# Substitutions in a nanobody directed at the anti-sigma F factor antagonist

The site on the Bacillota anti-sigma F factor antagonist poses a mixed chemical problem: exposed leucine and phenylalanine side chains lie beside aspartates and serines. A binder must cover the nonpolar surface while replacing the hydrogen bonds that polar groups lose as water is displaced. All structures and binding changes described here are computed predictions rather than observations.

Target sequence: MEIDLKVIRNTLVVKISGELDLLVAEKLRREIDSKIQSQQVKNLVLNLEKVSFIDSSGLGVIIGRYKRMNAENGRMYIVGASPAVEKILIFSGINKLVPLYRSEQDIINI

Starting nanobody: QVQLVESGGGLVQAGGSLRLSCAASGFTLSDYDNHWYRQAPGKEREWVAAILPIGDLEHYADSVKGRFTISRDNAKNTVYLQMNSLKPEDTAVYYCNVNRLRRYEDVVHYWGQGTQVTVSS

This is the structural model for those sequences.
């Protein structure tokens, strides 16, 4: 289980490997919030290409970070979700809040 | 009074089988993501398997794929872990966990107290 965070200009890119479950969700929330608080983050990109599945705890972190970015006039994006993970995101309605792209290069106006 | 109670642990020889149960009271299991975790002595707690509320969405850690099966009996409000072809490396305390996303980012979760599985060579 790995979380990699990188800030390039005003974009925070977070890459997660493995399953996005209760234990990972708490760590992920803490690390993202720390970067947002300490740096000028206008864009948050969650790269899910190595995520095998996501549960309700993971969905909660995504929704919570969307709300925080939105409140601070920033943007949030999801990239690289597998077909299985994408179905979960669509079923949960997250796709209506956070744009889904196939890769980081596909994000427009970042 | 929400409660999760694991049972079915014990001592078994390598190659053997055990079936763990996690009985829930005070809430309906099928409304939650149901998980099994395990923790070996001196190691971090690790995820083993999950069954999501939507039908037969079962997921397994690579280390147990093909050997372990998670299932749920809604009438008994109980989730199971069938463990076959057990190895000494499977020796751990096994924990039942449930979680559910309420409105927005509000997550409700519960843990059981754990059941010991010991696999002797």
């Amino acid at each position: 289980m790995e979380i990699d965070l990188k800030v390039i200009r005003n974009t925070l890119v977070v890459k997660i490997s493995g399953e996005l479950d209760l234990l990972v969700a708490e760590k992920l929330r803490r690390e993202i919030d720390s970067k947002i608080q300490s740096q000028q983050v206008k864009n948050l990109v969650l790269n899910l290409e190595k995520v095998s599945f996501i549960d309700s705890s993971g969905l909660g972190v995504i929704i919570g970070r969307y709300k925080r970015m939105n409140a601070e006039n920033g943007r949030m994006y999801i990239v690289g979700a597998s077909p299985a993970v994408e179905k979960i995101l669509i079923f949960s309605g997250i796709n209506k809040l956070v744009p889904l792209y196939r890769s980081e290069q596909d994000i427009i106006n970042i | 009074q929400v409660q999760l109670v694991e049972s079915g642990g014990g001592l078994v020889q390598a190659g053997g089988s055990l079936r763990l149960s996690c009985a829930a009271s005070g809430f309906t299991l099928s409304d939650y993501d149901n998980h099994w975790y395990r923790q070996a002595p001196g190691k971090e707690r690790e995820w083993v398997a999950a069954i999501l509320p939507i039908g037969d969405l079962e997921h397994y850690a690579d280390s147990v794929k093909g050997r372990f099966t998670i299932s749920r009996d809604n009438a008994k409000n109980t989730v199971y872990l069938q463990m076959n072809s057990l190895k000494p490396e499977d020796t751990a305390v096994y924990y039942c966990n449930v979680n559910r996303l309420r409105r927005y980012e509000d997550v409700v979760h519960y843990w059981g107290q754990g059941t010991q599985v010991t696999v002797s060579s």

Numbering is sequential along each chain, not by antibody convention. Each design modifies the reference, meaning the best design so far, and all substitutions are in the binder.

(1) The predicted binding call for L52G with Y104F is a loss. In CDR2, Leu52 grazes target Ile54 and Asp55, whereas glycine makes no stable contact. In CDR3, Phe104 rests against target Lys67 as tyrosine does, and the Leu101 backbone gains a hydrogen bond to target Ser56. Glycine may loosen CDR2, but its effect is not isolated.

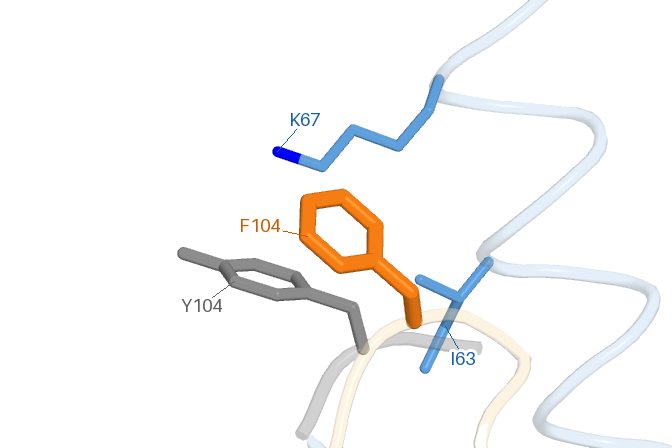
Y104F beside target Ile63 and Lys67, with the old side chain gray, the new one orange and target residues blue. Throughout, dashed lines are the polar contacts of just the one model drawn; the discussion ignores those that don't recur across predictions.

(2) The A50F, R100H mutant looks like a large step backward in predicted binding. Ala50 sits against target Phe53 and Arg100 brushes target Ser56, but the mutant cannot be placed reliably. A phenyl ring may not fit where a methyl group already meets the target.

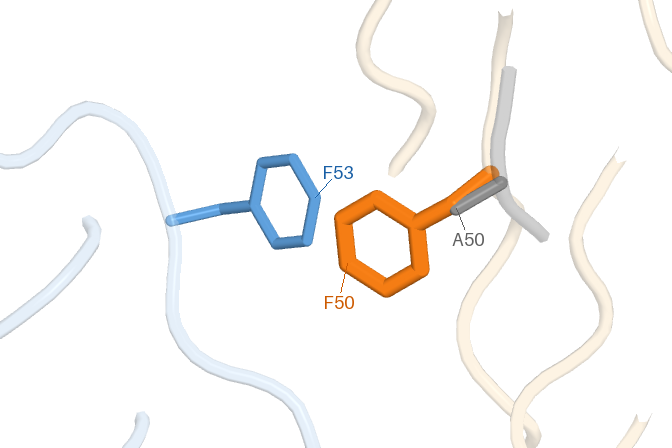
A50F beside target Phe53.

(3) With Y104F and E105R, predicted binding is roughly preserved. Phe104 contacts target Ile63 and hydrogen-bonds through its backbone to Lys67. Glu105 lies against target Gly60 and Gly64, whereas arginine only skims Lys67. Binder Leu52 gains contact with target Phe53. These changes may offset one another, and the starting design remains the reference.

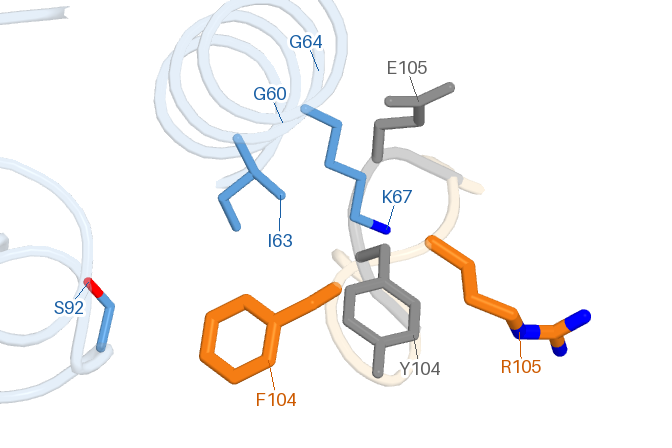
Y104F and E105R with target Gly60, Ile63, Gly64 and Lys67.

(4) The computed call for N97D with Y104F is a loss of binding. Residue 97 stays at the edge of target Leu22, while Phe104 only grazes target Ile63 and Lys67. The Leu101 backbone again gains a bond to target Ser56. Placing a charge near nonpolar surface may carry a desolvation cost.

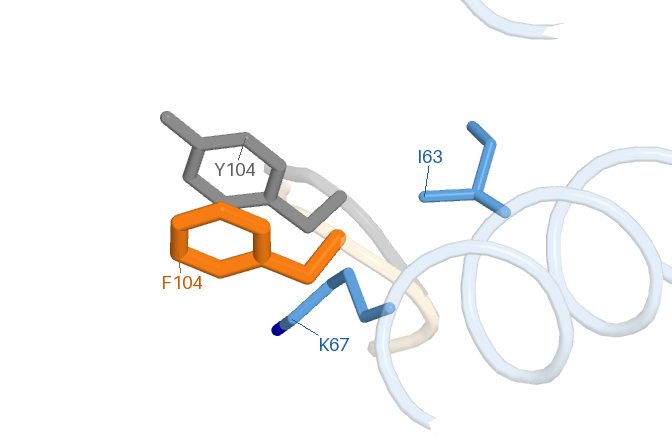
Y104F near target Ile63 and Lys67.

(5) The Y104Q, E105S mutant looks like a wash for predicted binding. Gln104 keeps the contact with target Lys67, suggesting that it needs no aromatic ring. Ser105 meets target Gly60 and Ile63 instead of Gly60 and Gly64, and binder Asp33 loses its packing against target Asp55. Neither substitution is kept.

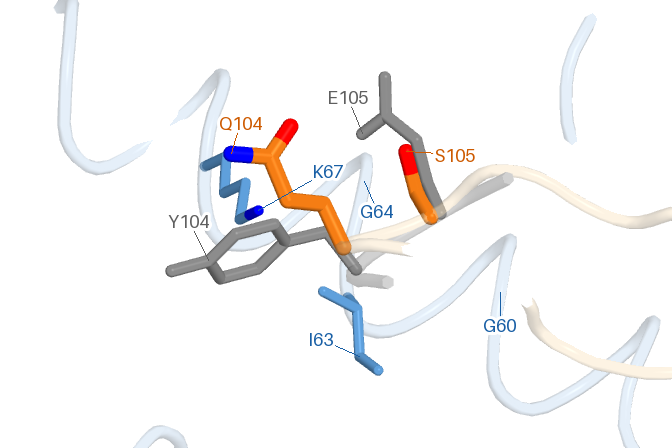
Y104Q and E105S with target Gly60, Ile63, Gly64 and Lys67.

(6) With L52F and I54R, predicted binding is sharply diminished. In the reference, Leu52 lies at the margin of target Ile54 and Asp55, and binder Ile54 meets target Phe91. The mutant has no dependable pose. Charge at a hydrophobic contact, added bulk at position 52, or both could be responsible.

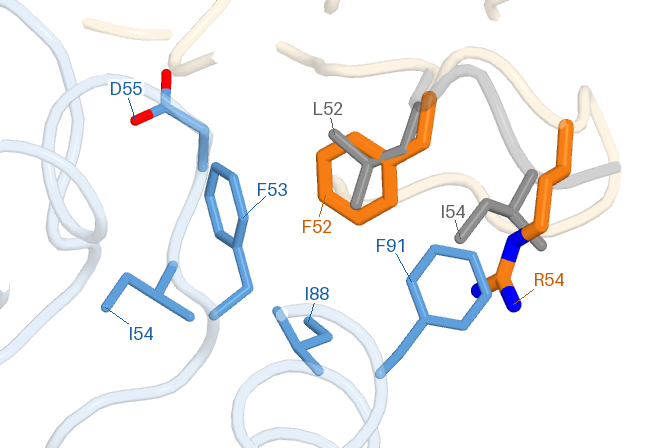
L52F and I54R laid onto the earlier design's pose, near target Phe53, Asp55, Ile88 and Phe91.

(7) The predicted binding call for P53A with E105G is a gain. Binder residue 53 makes no lasting contact in either form. Gly105 gives up glutamate's packing and only brushes target Gly60, Ile63 and Lys67. Elsewhere, Leu52 settles against target Phe53 and Asp55 and Leu101 reaches target Ile63, while Ala50 leaves target Phe53. The benefit may come from letting neighbouring loop residues seat better. This design becomes the reference.

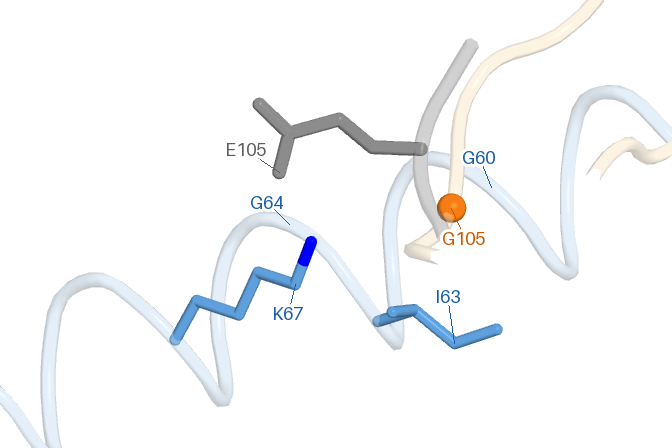
E105G with target Gly60, Ile63, Gly64 and Lys67.

(8) The R100T, Y104G mutant looks like an improvement in modelled binding. Residue 100 still grazes target Ser56. Gly104 keeps the hydrogen bond that Tyr104 makes to target Lys67 in the reference, a backbone interaction that requires no side chain. The contacts do not explain the gain. Both substitutions are carried forward.

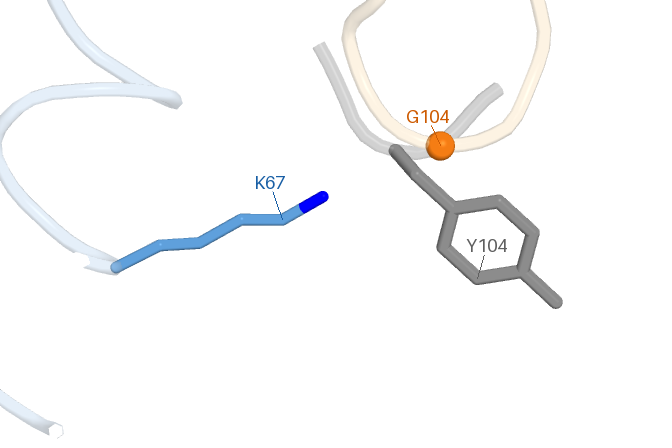
Y104G beside target Lys67.

(9) With D33W and G105A, expected binding is greatly diminished. Asp33 hydrogen-bonds to the side chain and backbone of target Ser56, and Gly105 skims target Gly60 and Ile63. No reliable complex emerges for the mutant. Tryptophan probably cannot reproduce aspartate's compact polar contacts, although alanine may also contribute.

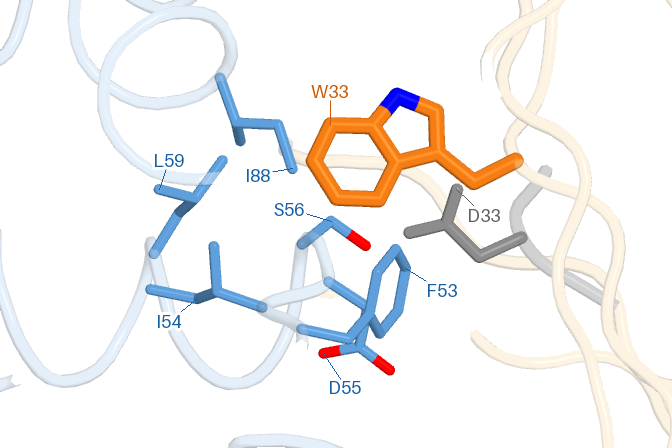
D33W with target Phe53, Asp55, Ser56 and Leu59.

(10) The computed binding call for G105H with V107K is a large loss. Gly105 lies close to target Gly60 and Ile63, and Val107 rests on target Ser57. Larger side chains might crowd this helix, but the mutant's placement is too uncertain to tell.

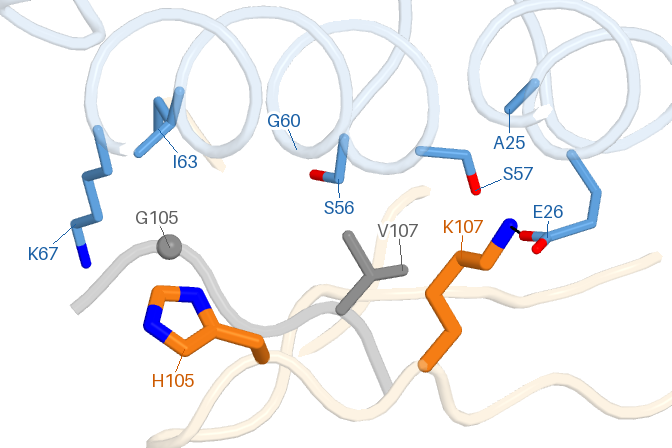
G105H and V107K with target Ser56, Ser57, Gly60 and Ile63.

(11) The L52I, L57S, T100R mutant looks like an improvement in predicted binding. Ile52 retains leucine's contacts with target Phe53 and Asp55, binder residue 57 has no steady contact before or after, and the restored Arg100 grazes target Ser56 as threonine does. Binder Ile54 now also reaches target Ile88, and the Leu101 backbone bonds to target Ser56. The β-branched isoleucine may help position CDR2, but no single substitution can be credited. All three enter the reference.

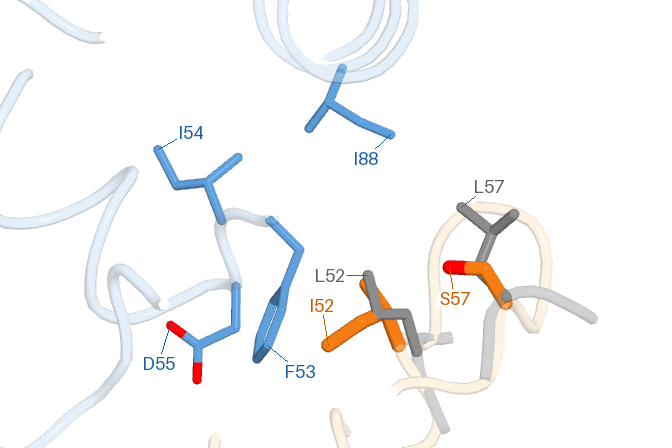
L52I and L57S with target Phe53, Ile54, Asp55 and Ile88.

(12) With I54V, N97S and G105A, predicted binding is strongly diminished. The shorter Val54 keeps target Phe91 but loses Ile88, and Ser97 loses a marginal contact with target Leu22. Ala105 presses more closely on target Gly60 and Ile63. Meanwhile, Leu101 leaves target Ile63, and hydrogen bonds disappear between Asn99 and the target Ser57 backbone and between Gly104 and target Lys67. CDR3 may be displaced, although size at 105 is an incomplete explanation, since designs 3 and 5 vary it with little net effect.

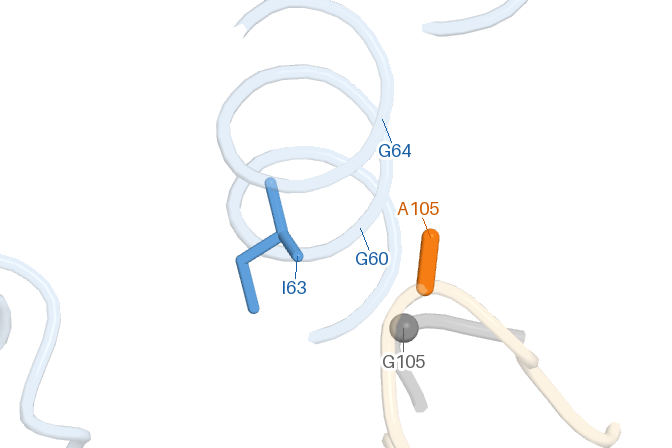
G105A with target Gly60, Ile63 and Gly64.

(13) The predicted binding call for N99W with G104I is a large loss. Asn99 hydrogen-bonds to target Asp55 and Ser57, and the Gly104 backbone to target Lys67. The mutant yields no trustworthy pose. An indole probably fits poorly in the polar space occupied by the small amide, though isoleucine may also restrict the loop.

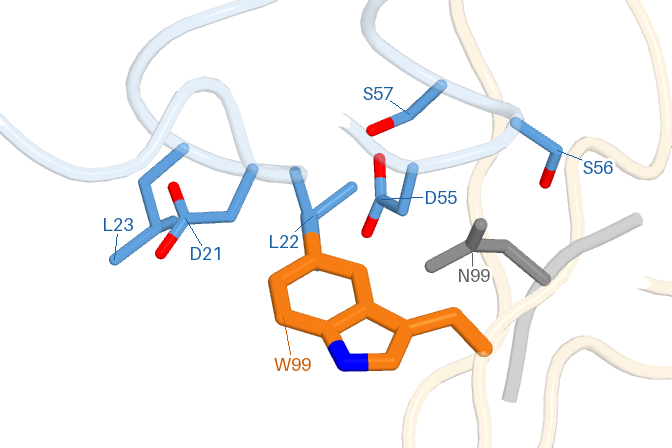
N99W with target Leu22, Asp55, Ser56 and Ser57.

(14) The A53F, N99Q mutant looks like a step backward in computed binding. Binder residue 53 still has no stable contact, Gln99 keeps the hydrogen bonds to target Asp55 and Ser57, and Val107 gains contact with target Ser56. The contacts leave the loss unexplained.

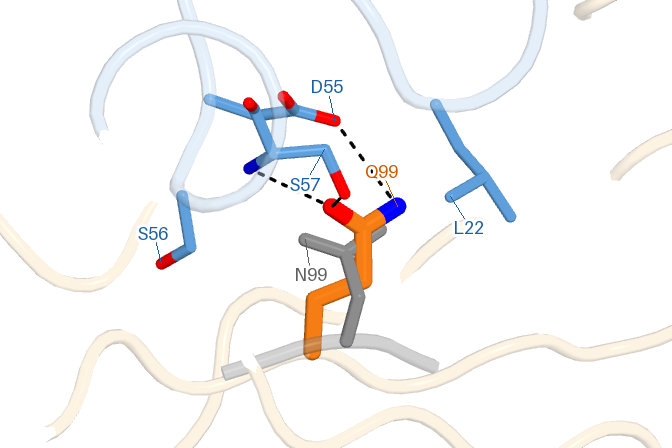
N99Q with target Leu22, Asp55, Ser56 and Ser57.

(15) With I54L and N99E, modelled binding is greatly diminished. Leu54 preserves packing against target Ile88 and Phe91. Glu99 still bonds to target Ser57 and now touches Ser56, but it replaces the hydrogen bond to target Asp55 with a nearby negative charge. Binder Asp33 and His35 also lose packing against target Asp55 and Phe53, respectively. Repulsion between carboxylates is a plausible cause.

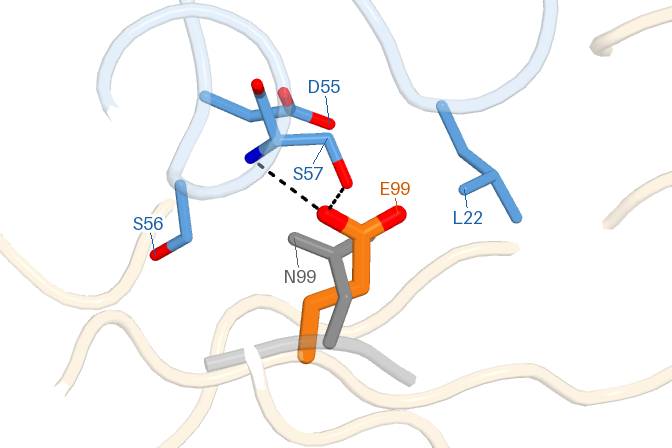
N99E with target Leu22, Asp55, Ser56 and Ser57.

(16) The predicted binding call for L29I with R103E is essentially no change. Neither position engages the target steadily before or after, which may explain why even a charge reversal is tolerated. The reference stands.

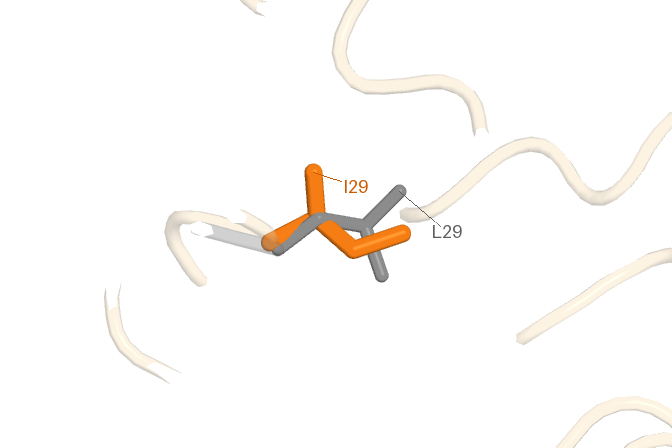
L29I, with no target residue close enough to be drawn.

(17) The D33Y, R100K mutant looks like a large step backward in predicted binding. Tyr33 trades aspartate's hydrogen bonds to target Ser56 for packing against target Leu59, Phe91 and Ser92, and Lys100 loses arginine's light contact with Ser56. The pose shifts: Trp47 leaves target Phe53, Ile52 leaves target Asp55, and Asn99 loses its bond to the target Ser57 backbone. Asp33 thus appears to help anchor the binder, despite the like charge of target Asp55 nearby.

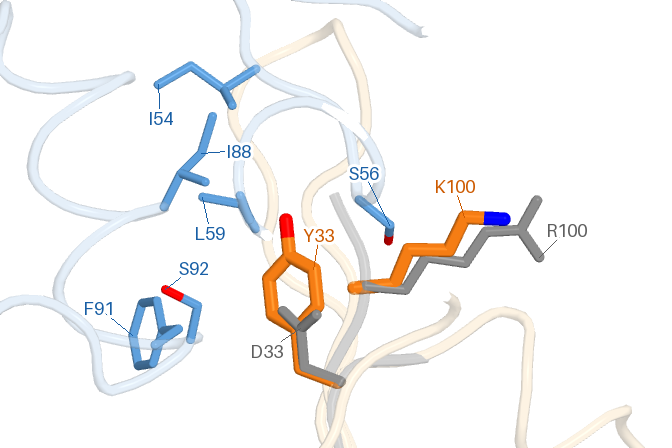
D33Y and R100K with the old binder laid onto the new pose, near target Ser56, Leu59, Phe91 and Ser92.

Design 11 is the best overall and is predicted to bind far better than the start, with a confidently modelled interface. It carries L52I, P53A, L57S, Y104G and E105G.

Final sequence: QVQLVESGGGLVQAGGSLRLSCAASGFTLSDYDNHWYRQAPGKEREWVAAIIAIGDSEHYADSVKGRFTISRDNAKNTVYLQMNSLKPEDTAVYYCNVNRLRRGGDVVHYWGQGTQVTVSS

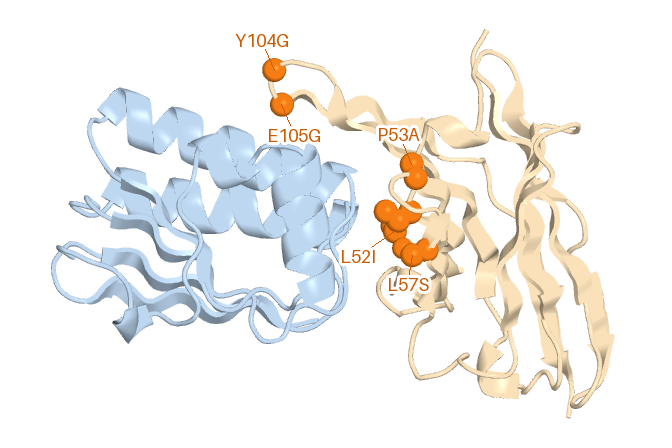
The final complex, with the target pale blue, the binder pale orange and side chains that differ from the start as orange spheres.

The predictions favor a binder that meets target Asp55, Ser56 and Ser57 with compact hydrogen-bonding side chains, here Asp33, His35 and Asn99. Around this polar centre they favor aliphatic packing: Ile52 on target Phe53, Ile54 on target Ile88 and Phe91, Leu101 on target Leu59 and Ile63, and Val107 on target Ser57. The framework aromatics Tyr37, Trp47 and Trp111 cover target Leu23, Phe53 and Leu22, respectively, although they, His35 and Leu101 are never varied. Where CDR3 passes the target helix from Gly60 to Lys67, the favored designs have glycine at 104 and 105 and hold Lys67 through the binder backbone.

Because every design combines substitutions, the cautions are inferences. The predictions disfavor aromatic bulk at binder positions 33, 50 and 99, a longer or acidic side chain at 99, positive charge at 54 or 107, and replacement of Gly105 once it is in place.